Client: What is the target, and where is its site?

Consultant: It is a nucleotidyltransferase domain-containing protein from a Rhodospirillaceae bacterium. The site spans helix, strand and loop, with hydrophobic side chains beside charged ones.

Client: The target sequence is: MSIGELTRLDTVVQVLRAHEAALQRDGVRHVDVFGSLARGSADVRSDVDLCVELDPAARAKGFAQVGQIEDLRAQLRAIVGAPVDLVVAPVSKPDLRRHIDEDAVRAF

The starting design, an 88-residue minibinder, is: MTPEEALEKIKEILSEYEEDSLDKAFEILEEFMEENNFDPEIRELLKEARESEESRKYFAGFLRLAAQNYPDFSEIFKELAKIVEKKQ

Structure prediction before any mutation:
Amino acid sequence: MSIGELTRLDTVVQVLRAHEAALQRDGVRHVDVFGSLARGSADVRSDVDLCVELDPAARAKGFAQVGQIEDLRAQLRAIVGAPVDLVVAPVSKPDLRRHIDEDAVRAF
Amino acid sequence: MTPEEALEKIKEILSEYEEDSLDKAFEILEEFMEENNFDPEIRELLKEARESEESRKYFAGFLRLAAQNYPDFSEIFKELAKIVEKKQ
């Protein structure tokens, strides 16, 4: 009997949830999957589009934010096992915000 | 020059295997940002990324931050960030 295979989206959501406590200790409040993966149109080589919300107190300022975002992207890449295209909320681009709001799948 | 032409020039420079290719790319990007009226805060971050001991990491990170803040150039900045990362 064949059990339905987990989608790539399901796998990414499950692994993000498995790391929720660690990510929250690092100041990550929420992670959403969006883009082609969330729409079900991604192929195996597509980057994983993630939007994260940080606790305000954890958000670095000035130049330190560059390193924080790059460290977080690397951490998320290691967790999901694929390249990550990271967006940090709040999203100022109207088209991008609309796409995230329409497509997003909340991992946590 | 157009934004696409400026960023293609940066891609060509970064594709070269020369020790000062990042410095050349920083100079062109500084001019591009001045010509396109980028906020002073973002332009200052570029200067800090240029001076960082981990300049390749911070240059790629800067390009991704700029992509998020300047949607008209977002895909081009993301492409450049990937190129910078591959030049290990």

Consultant: All structures and binding effects here are computed, with nothing measured. Each mutant is built on and compared with the reference, the best design so far.

Client: How would swapping binder Gln68 to Glu and Pro71 to Gln change engagement with the target?

Consultant: It weakens predicted engagement. Gln68, on helix 4, hydrogen-bonds to the backbone of target Val88, and Pro71, on helix 5, rests against target Lys93. The mutant cannot be placed reliably, so its contacts are unknown.

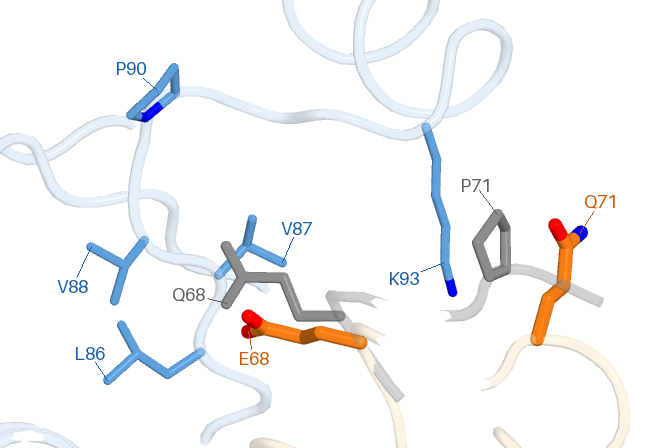
Gln68 to Glu and Pro71 to Gln near target Val88 and Lys93, with old side chains gray, new ones orange and target residues blue. Throughout, dashed lines are the polar contacts of just the one model drawn; the description keeps to bonds found in a majority of the models.

Client: Tighter or looser binding after Tyr58 to Ala and Arg64 to Glu?

Consultant: Looser, as modelled, with no dependable pose. On helix 4, Tyr58 covers target Phe63, Val66 and Gly67, while Arg64 forms a salt bridge with target Glu70. Lost packing and charge repulsion could both contribute.

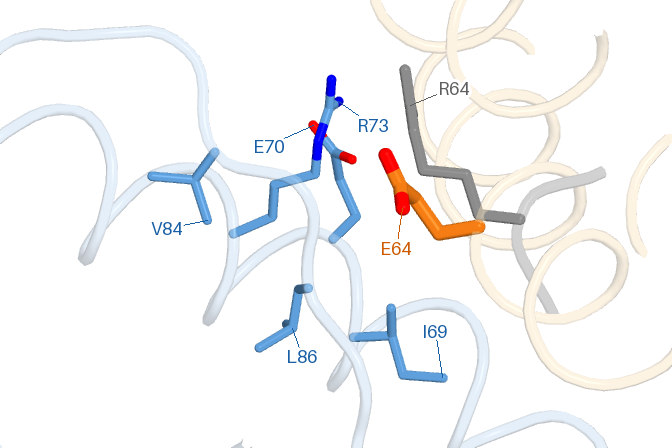
Arg64 to Glu near target Glu70 and Arg73.

Client: Would it bind better or worse after Lys57 to Glu and Pro71 to Ala?

Consultant: Worse, the prediction suggests. Lys57, on helix 4, pairs with target Asp71, which glutamate would probably repel. Proline's contact with target Lys93 may also suffer, but the new arrangement is uncertain.

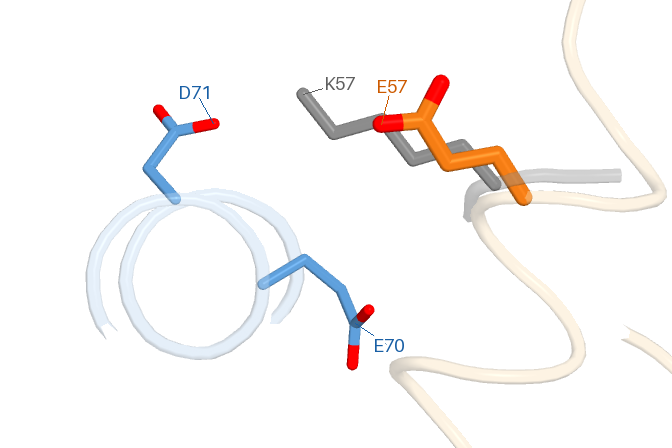
Lys57 to Glu near target Glu70 and Asp71.

Client: State how Gly61 to Tyr and Glu85 to Gln alter the interaction.

Consultant: The computed interaction is diminished, and no clear pose emerges. Gly61, on helix 4, grazes target Val66 and Glu70, perhaps leaving no room for a ring. On helix 5, glutamine cannot keep Glu85's salt bridge to target Arg73.

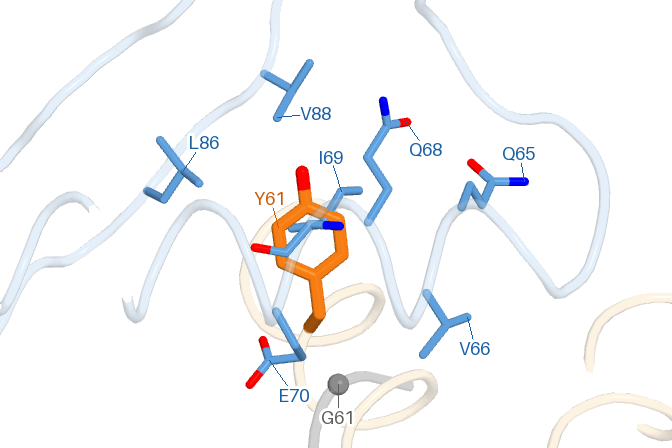
Gly61 to Tyr, overlaid on the reference pose, near target Val66 and Glu70.

Client: How is the thermodynamic favourability of binding affected by Tyr58 to Phe and Pro71 to Glu?

Consultant: It is predicted to be about the same, so the starting design remains the reference. Phe58 keeps tyrosine's contacts, suggesting the hydroxyl is dispensable. Glu71 loses target Lys93 and sits near the like-charged target Asp95, while binder Asn69 gains a backbone hydrogen bond with that lysine, possibly compensating.

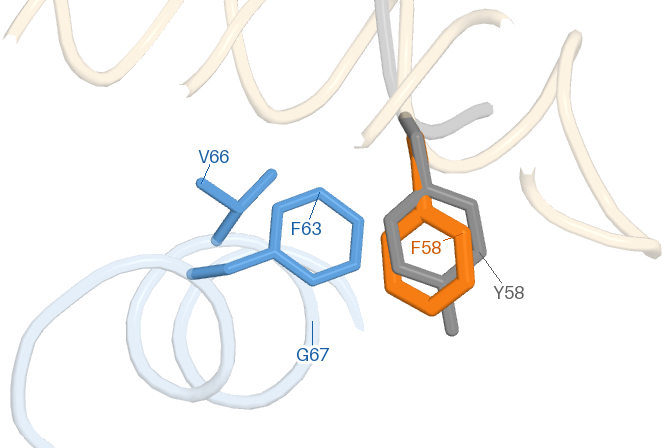
Tyr58 to Phe near target Phe63, Val66 and Gly67.

Client: Are Glu41 to Tyr and Arg64 to Phe expected to increase affinity?

Consultant: Yes, an increase is expected, and this becomes the reference. Glu41, on helix 3, has no steady contact, whereas Tyr41 hydrogen-bonds to the target's Gln65 and Gly62 backbone. Phe64 gives up the bridge to target Glu70 but lies against target Arg73 and Asp85, removing a positive charge beside that arginine. Binder Leu65 also gains contact with target Ile69, and binder Lys82 a bridge to Asp85. Either swap could be responsible.

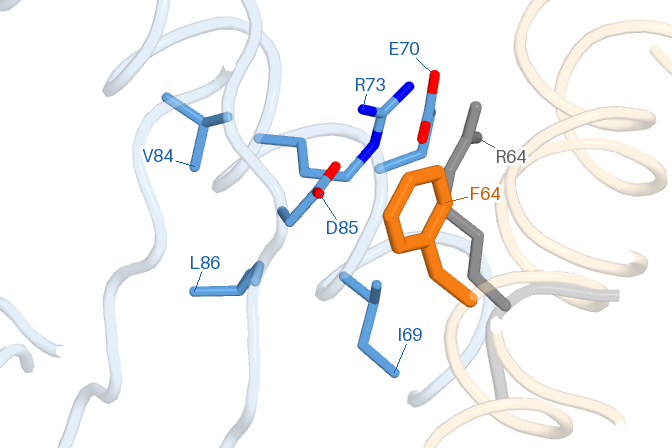
Arg64 to Phe near target Glu70, Arg73 and Asp85.

Client: How would Phe64 to Asp and Leu65 to Asp change engagement?

Consultant: It greatly weakens modelled engagement, leaving no trustworthy pose. These helix 4 swaps probably sacrifice packing against target Arg73 and Ile69 while bringing negative charge toward target Asp85.

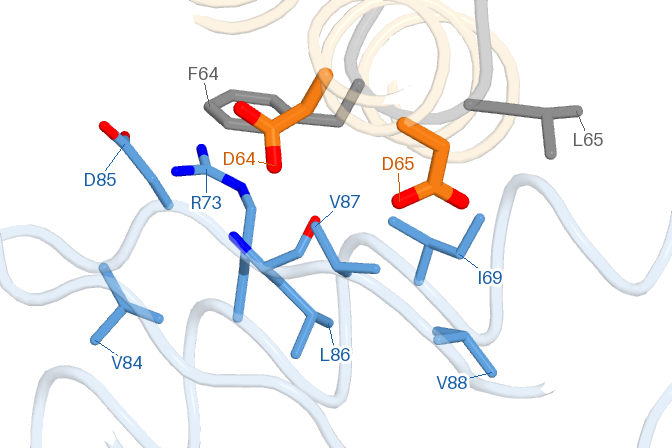
Phe64 to Asp and Leu65 to Asp, overlaid on the reference pose, near target Ile69, Arg73 and Asp85.

Client: Tighter or looser after Gly61 to Ala and Asn69 to Phe?

Consultant: Far looser, by prediction. On helix 4, Gly61 only brushes target Val66, Ile69 and Glu70, as Asn69 does target Lys93. These faint contacts explain little, and the new ones are unresolved. Even a methyl may crowd position 61, or Phe69 may be at fault.

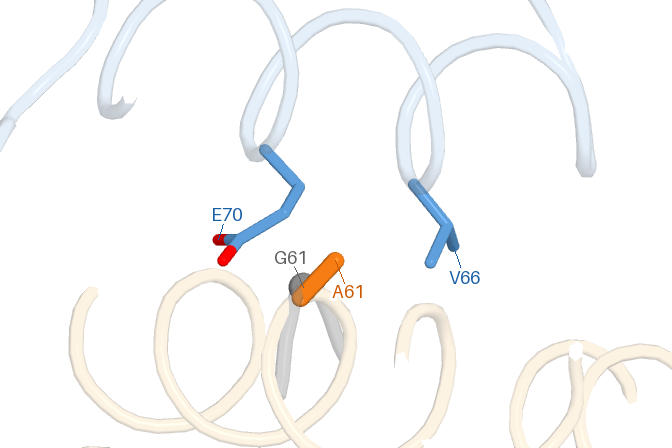
Gly61 to Ala, overlaid on the reference pose, near target Val66 and Glu70.

Client: Better or worse after Glu48 to Gln and Phe73 to Tyr?

Consultant: Worse, as computed. Glu48, on helix 3, leans on target Phe63, while Phe73, on helix 5, has no stable target contact. With the mutant's placement uncertain, contacts do not explain the loss.

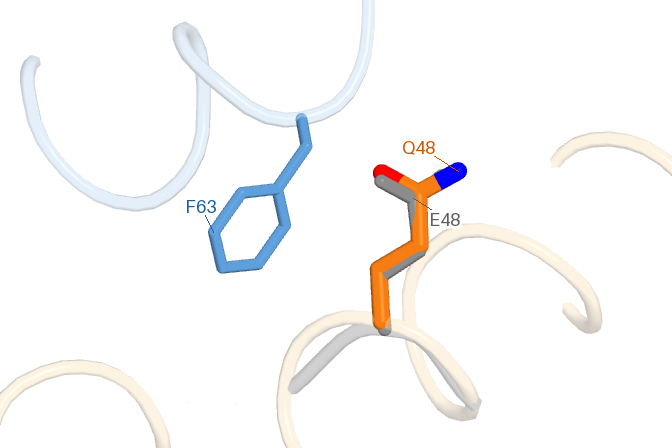
Glu48 to Gln near target Phe63.

Client: State how Glu48 to Val and Tyr58 to Gln alter the interaction.

Consultant: The predicted interaction is sharply diminished, without a reliable pose. Both original residues touch target Phe63. Short, branched valine may fit it poorly, and glutamine lacks tyrosine's broad aromatic face.

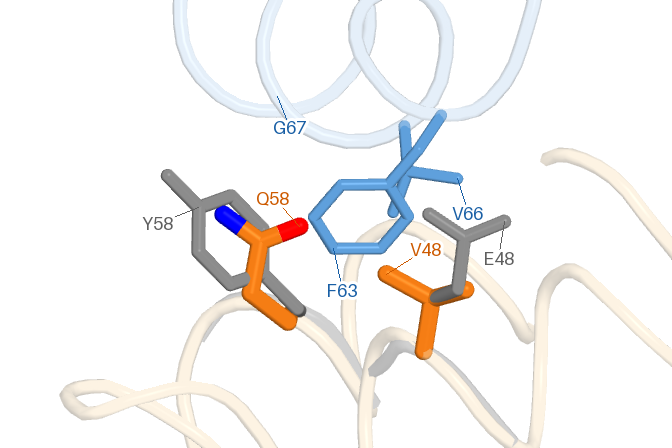
Glu48 to Val and Tyr58 to Gln, overlaid on the reference pose, near target Phe63, Val66 and Gly67.

Client: How is binding favourability affected by Glu48 to Val and Gly61 to Lys?

Consultant: It goes down steeply in the prediction, and the pose is unresolved. Lysine may be too large beside target Val66 and Ile69, despite the nearby target Glu70. Val48 also appears in the previous mutant, so the blame is unclear.

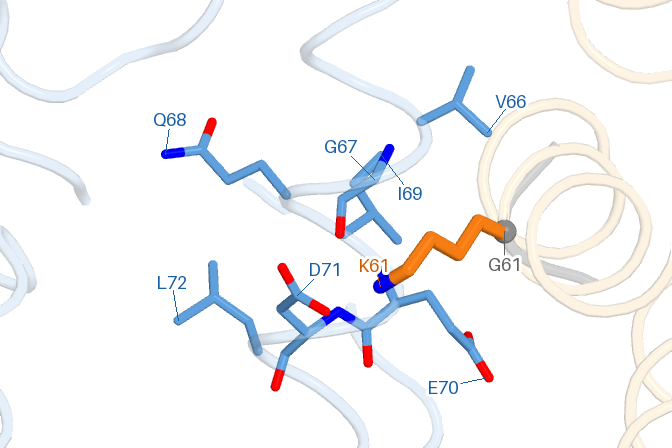
Gly61 to Lys, overlaid on the reference pose, near target Val66, Ile69 and Glu70.

Client: Are Tyr58 to Trp and Ala60 to Ile expected to increase affinity?

Consultant: Yes, an increase is expected, and both enter the reference. Trp58 covers target Phe63, Val66 and Gly67 with a larger ring system. Also on helix 4, Ile60 presses against target Glu70, which alanine scarcely reaches, and binder Leu65 regains contact with target Gln65. Extra buried surface plausibly explains the pair's gain.

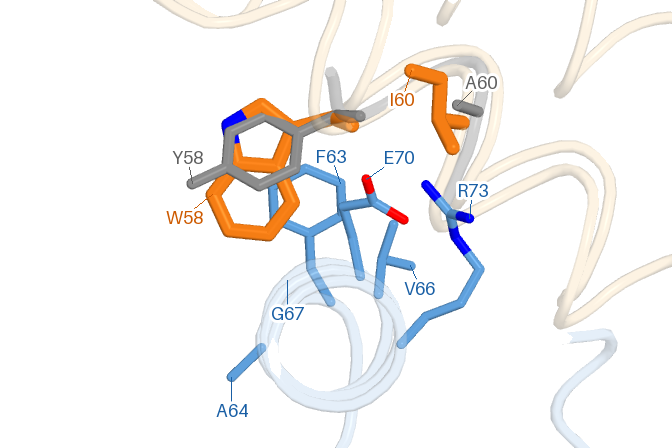
Tyr58 to Trp and Ala60 to Ile near target Phe63, Val66 and Glu70.

Client: How would Glu48 to Tyr and Leu65 to Lys change engagement?

Consultant: It weakens predicted engagement greatly. Leu65 nestles against target Gln65 and Ile69, where burying a charge is probably costly, and Tyr48 might crowd target Phe63. No dependable pose distinguishes these possibilities.

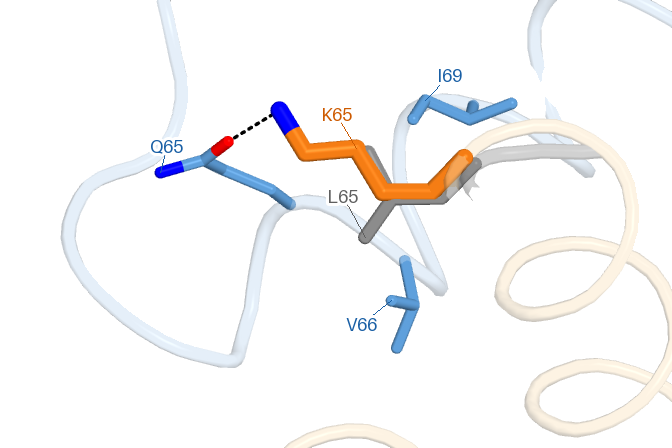
Leu65 to Lys near target Gln65, Val66 and Ile69.

Client: Tighter or looser after Gln68 to Asn and Asn69 to Tyr?

Consultant: Much looser, as modelled, with placement uncertain. Gln68 lies against target Val87 and hydrogen-bonds to the backbone of target Val88. Asparagine, one carbon shorter, may not reach, while Tyr69 adds bulk near target Lys93.

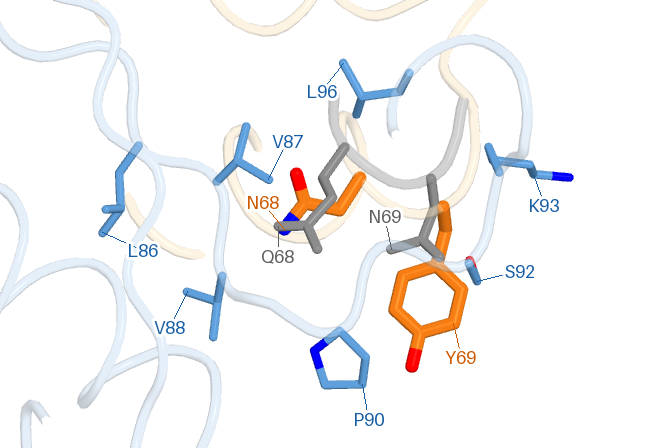
Gln68 to Asn and Asn69 to Tyr near target Val87, Val88 and Lys93.

Client: Better or worse after Leu65 to Phe and Glu85 to Leu?

Consultant: Far worse is the prediction, and the new contacts are unknown. Phenylalanine may overfill leucine's space by target Ile69, and Leu85 cannot form the salt bridge to target Arg73.

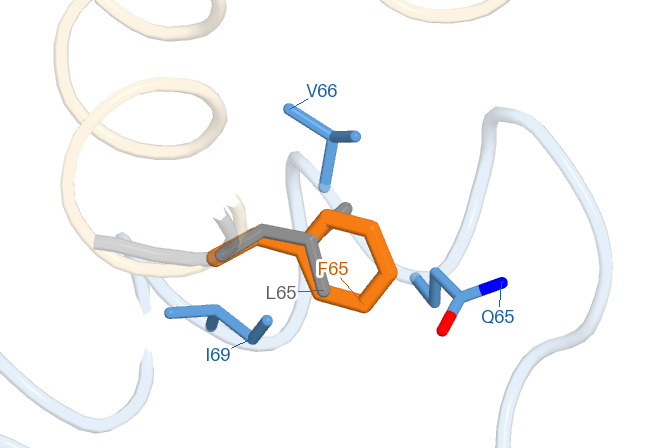
Leu65 to Phe near target Gln65, Val66 and Ile69.

Client: State how Glu48 to Gln and Ser52 to Gln alter the interaction.

Consultant: The computed interaction is enhanced, and both are kept. Gln48 still touches target Phe63. In the binder's loop, Ser52 has no steady contact in the reference, but the longer Gln52 reaches that ring. Gln48 also features in the weaker mutant with Tyr73, so its partner swap or the changed reference probably matters.

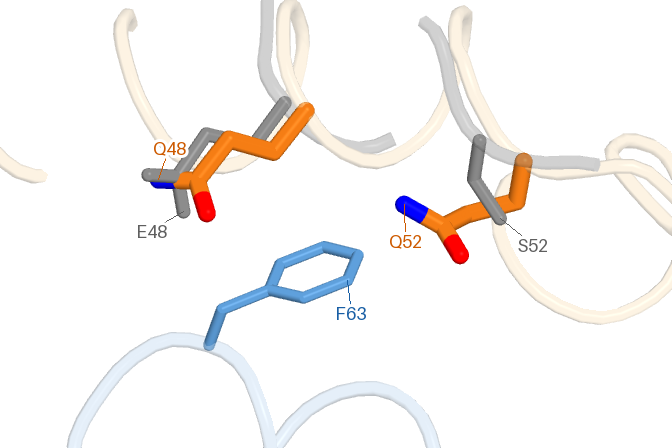
Glu48 to Gln and Ser52 to Gln near target Phe63.

Client: Which design is best overall?

Consultant: This last one, predicted to bind far better than the start. It carries Tyr41, Gln48, Gln52, Trp58, Ile60 and Phe64: MTPEEALEKIKEILSEYEEDSLDKAFEILEEFMEENNFDPYIRELLKQAREQEESRKWFIGFLFLAAQNYPDFSEIFKELAKIVEKKQ

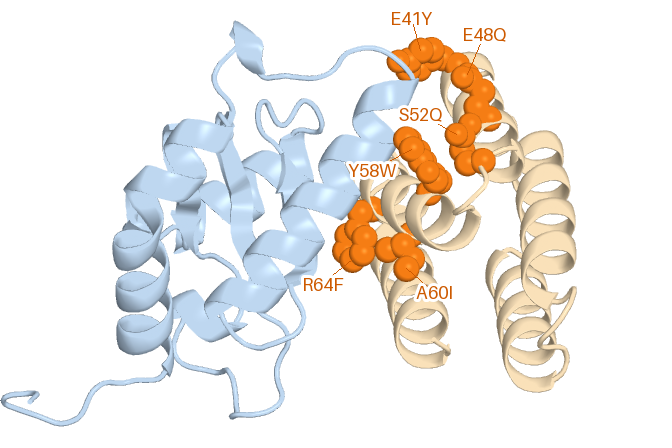
The whole final complex, target pale blue and binder pale orange, with side chains that differ from the start as orange spheres.

Client: What does this target want from a binder?

Consultant: The predictions favour surrounding target Phe63 with binder Leu45, Ala49, glutamines at 48 and 52, and an aromatic at 58. Along helix 4, they favour hydrophobic Ile60, Phe64 and Leu65 against target Glu70, Arg73 and Ile69 respectively, with Gln68 reaching the target's Val88 backbone. Binder Tyr41's hydrogen bonds do not persist in the final model.

They also favour complementary charges: binder Lys57 with target Asp71, binder Lys78 and Lys82 with target Asp85, and binder Glu85 with target Arg73 and Arg77. On the binder, they discourage enlarging Gly61, acids at 57 or 64, charge or extra bulk at 65, aromatics at 69, and replacing Gln68 or Glu85. Every swap comes paired, so these single-position preferences remain inferences.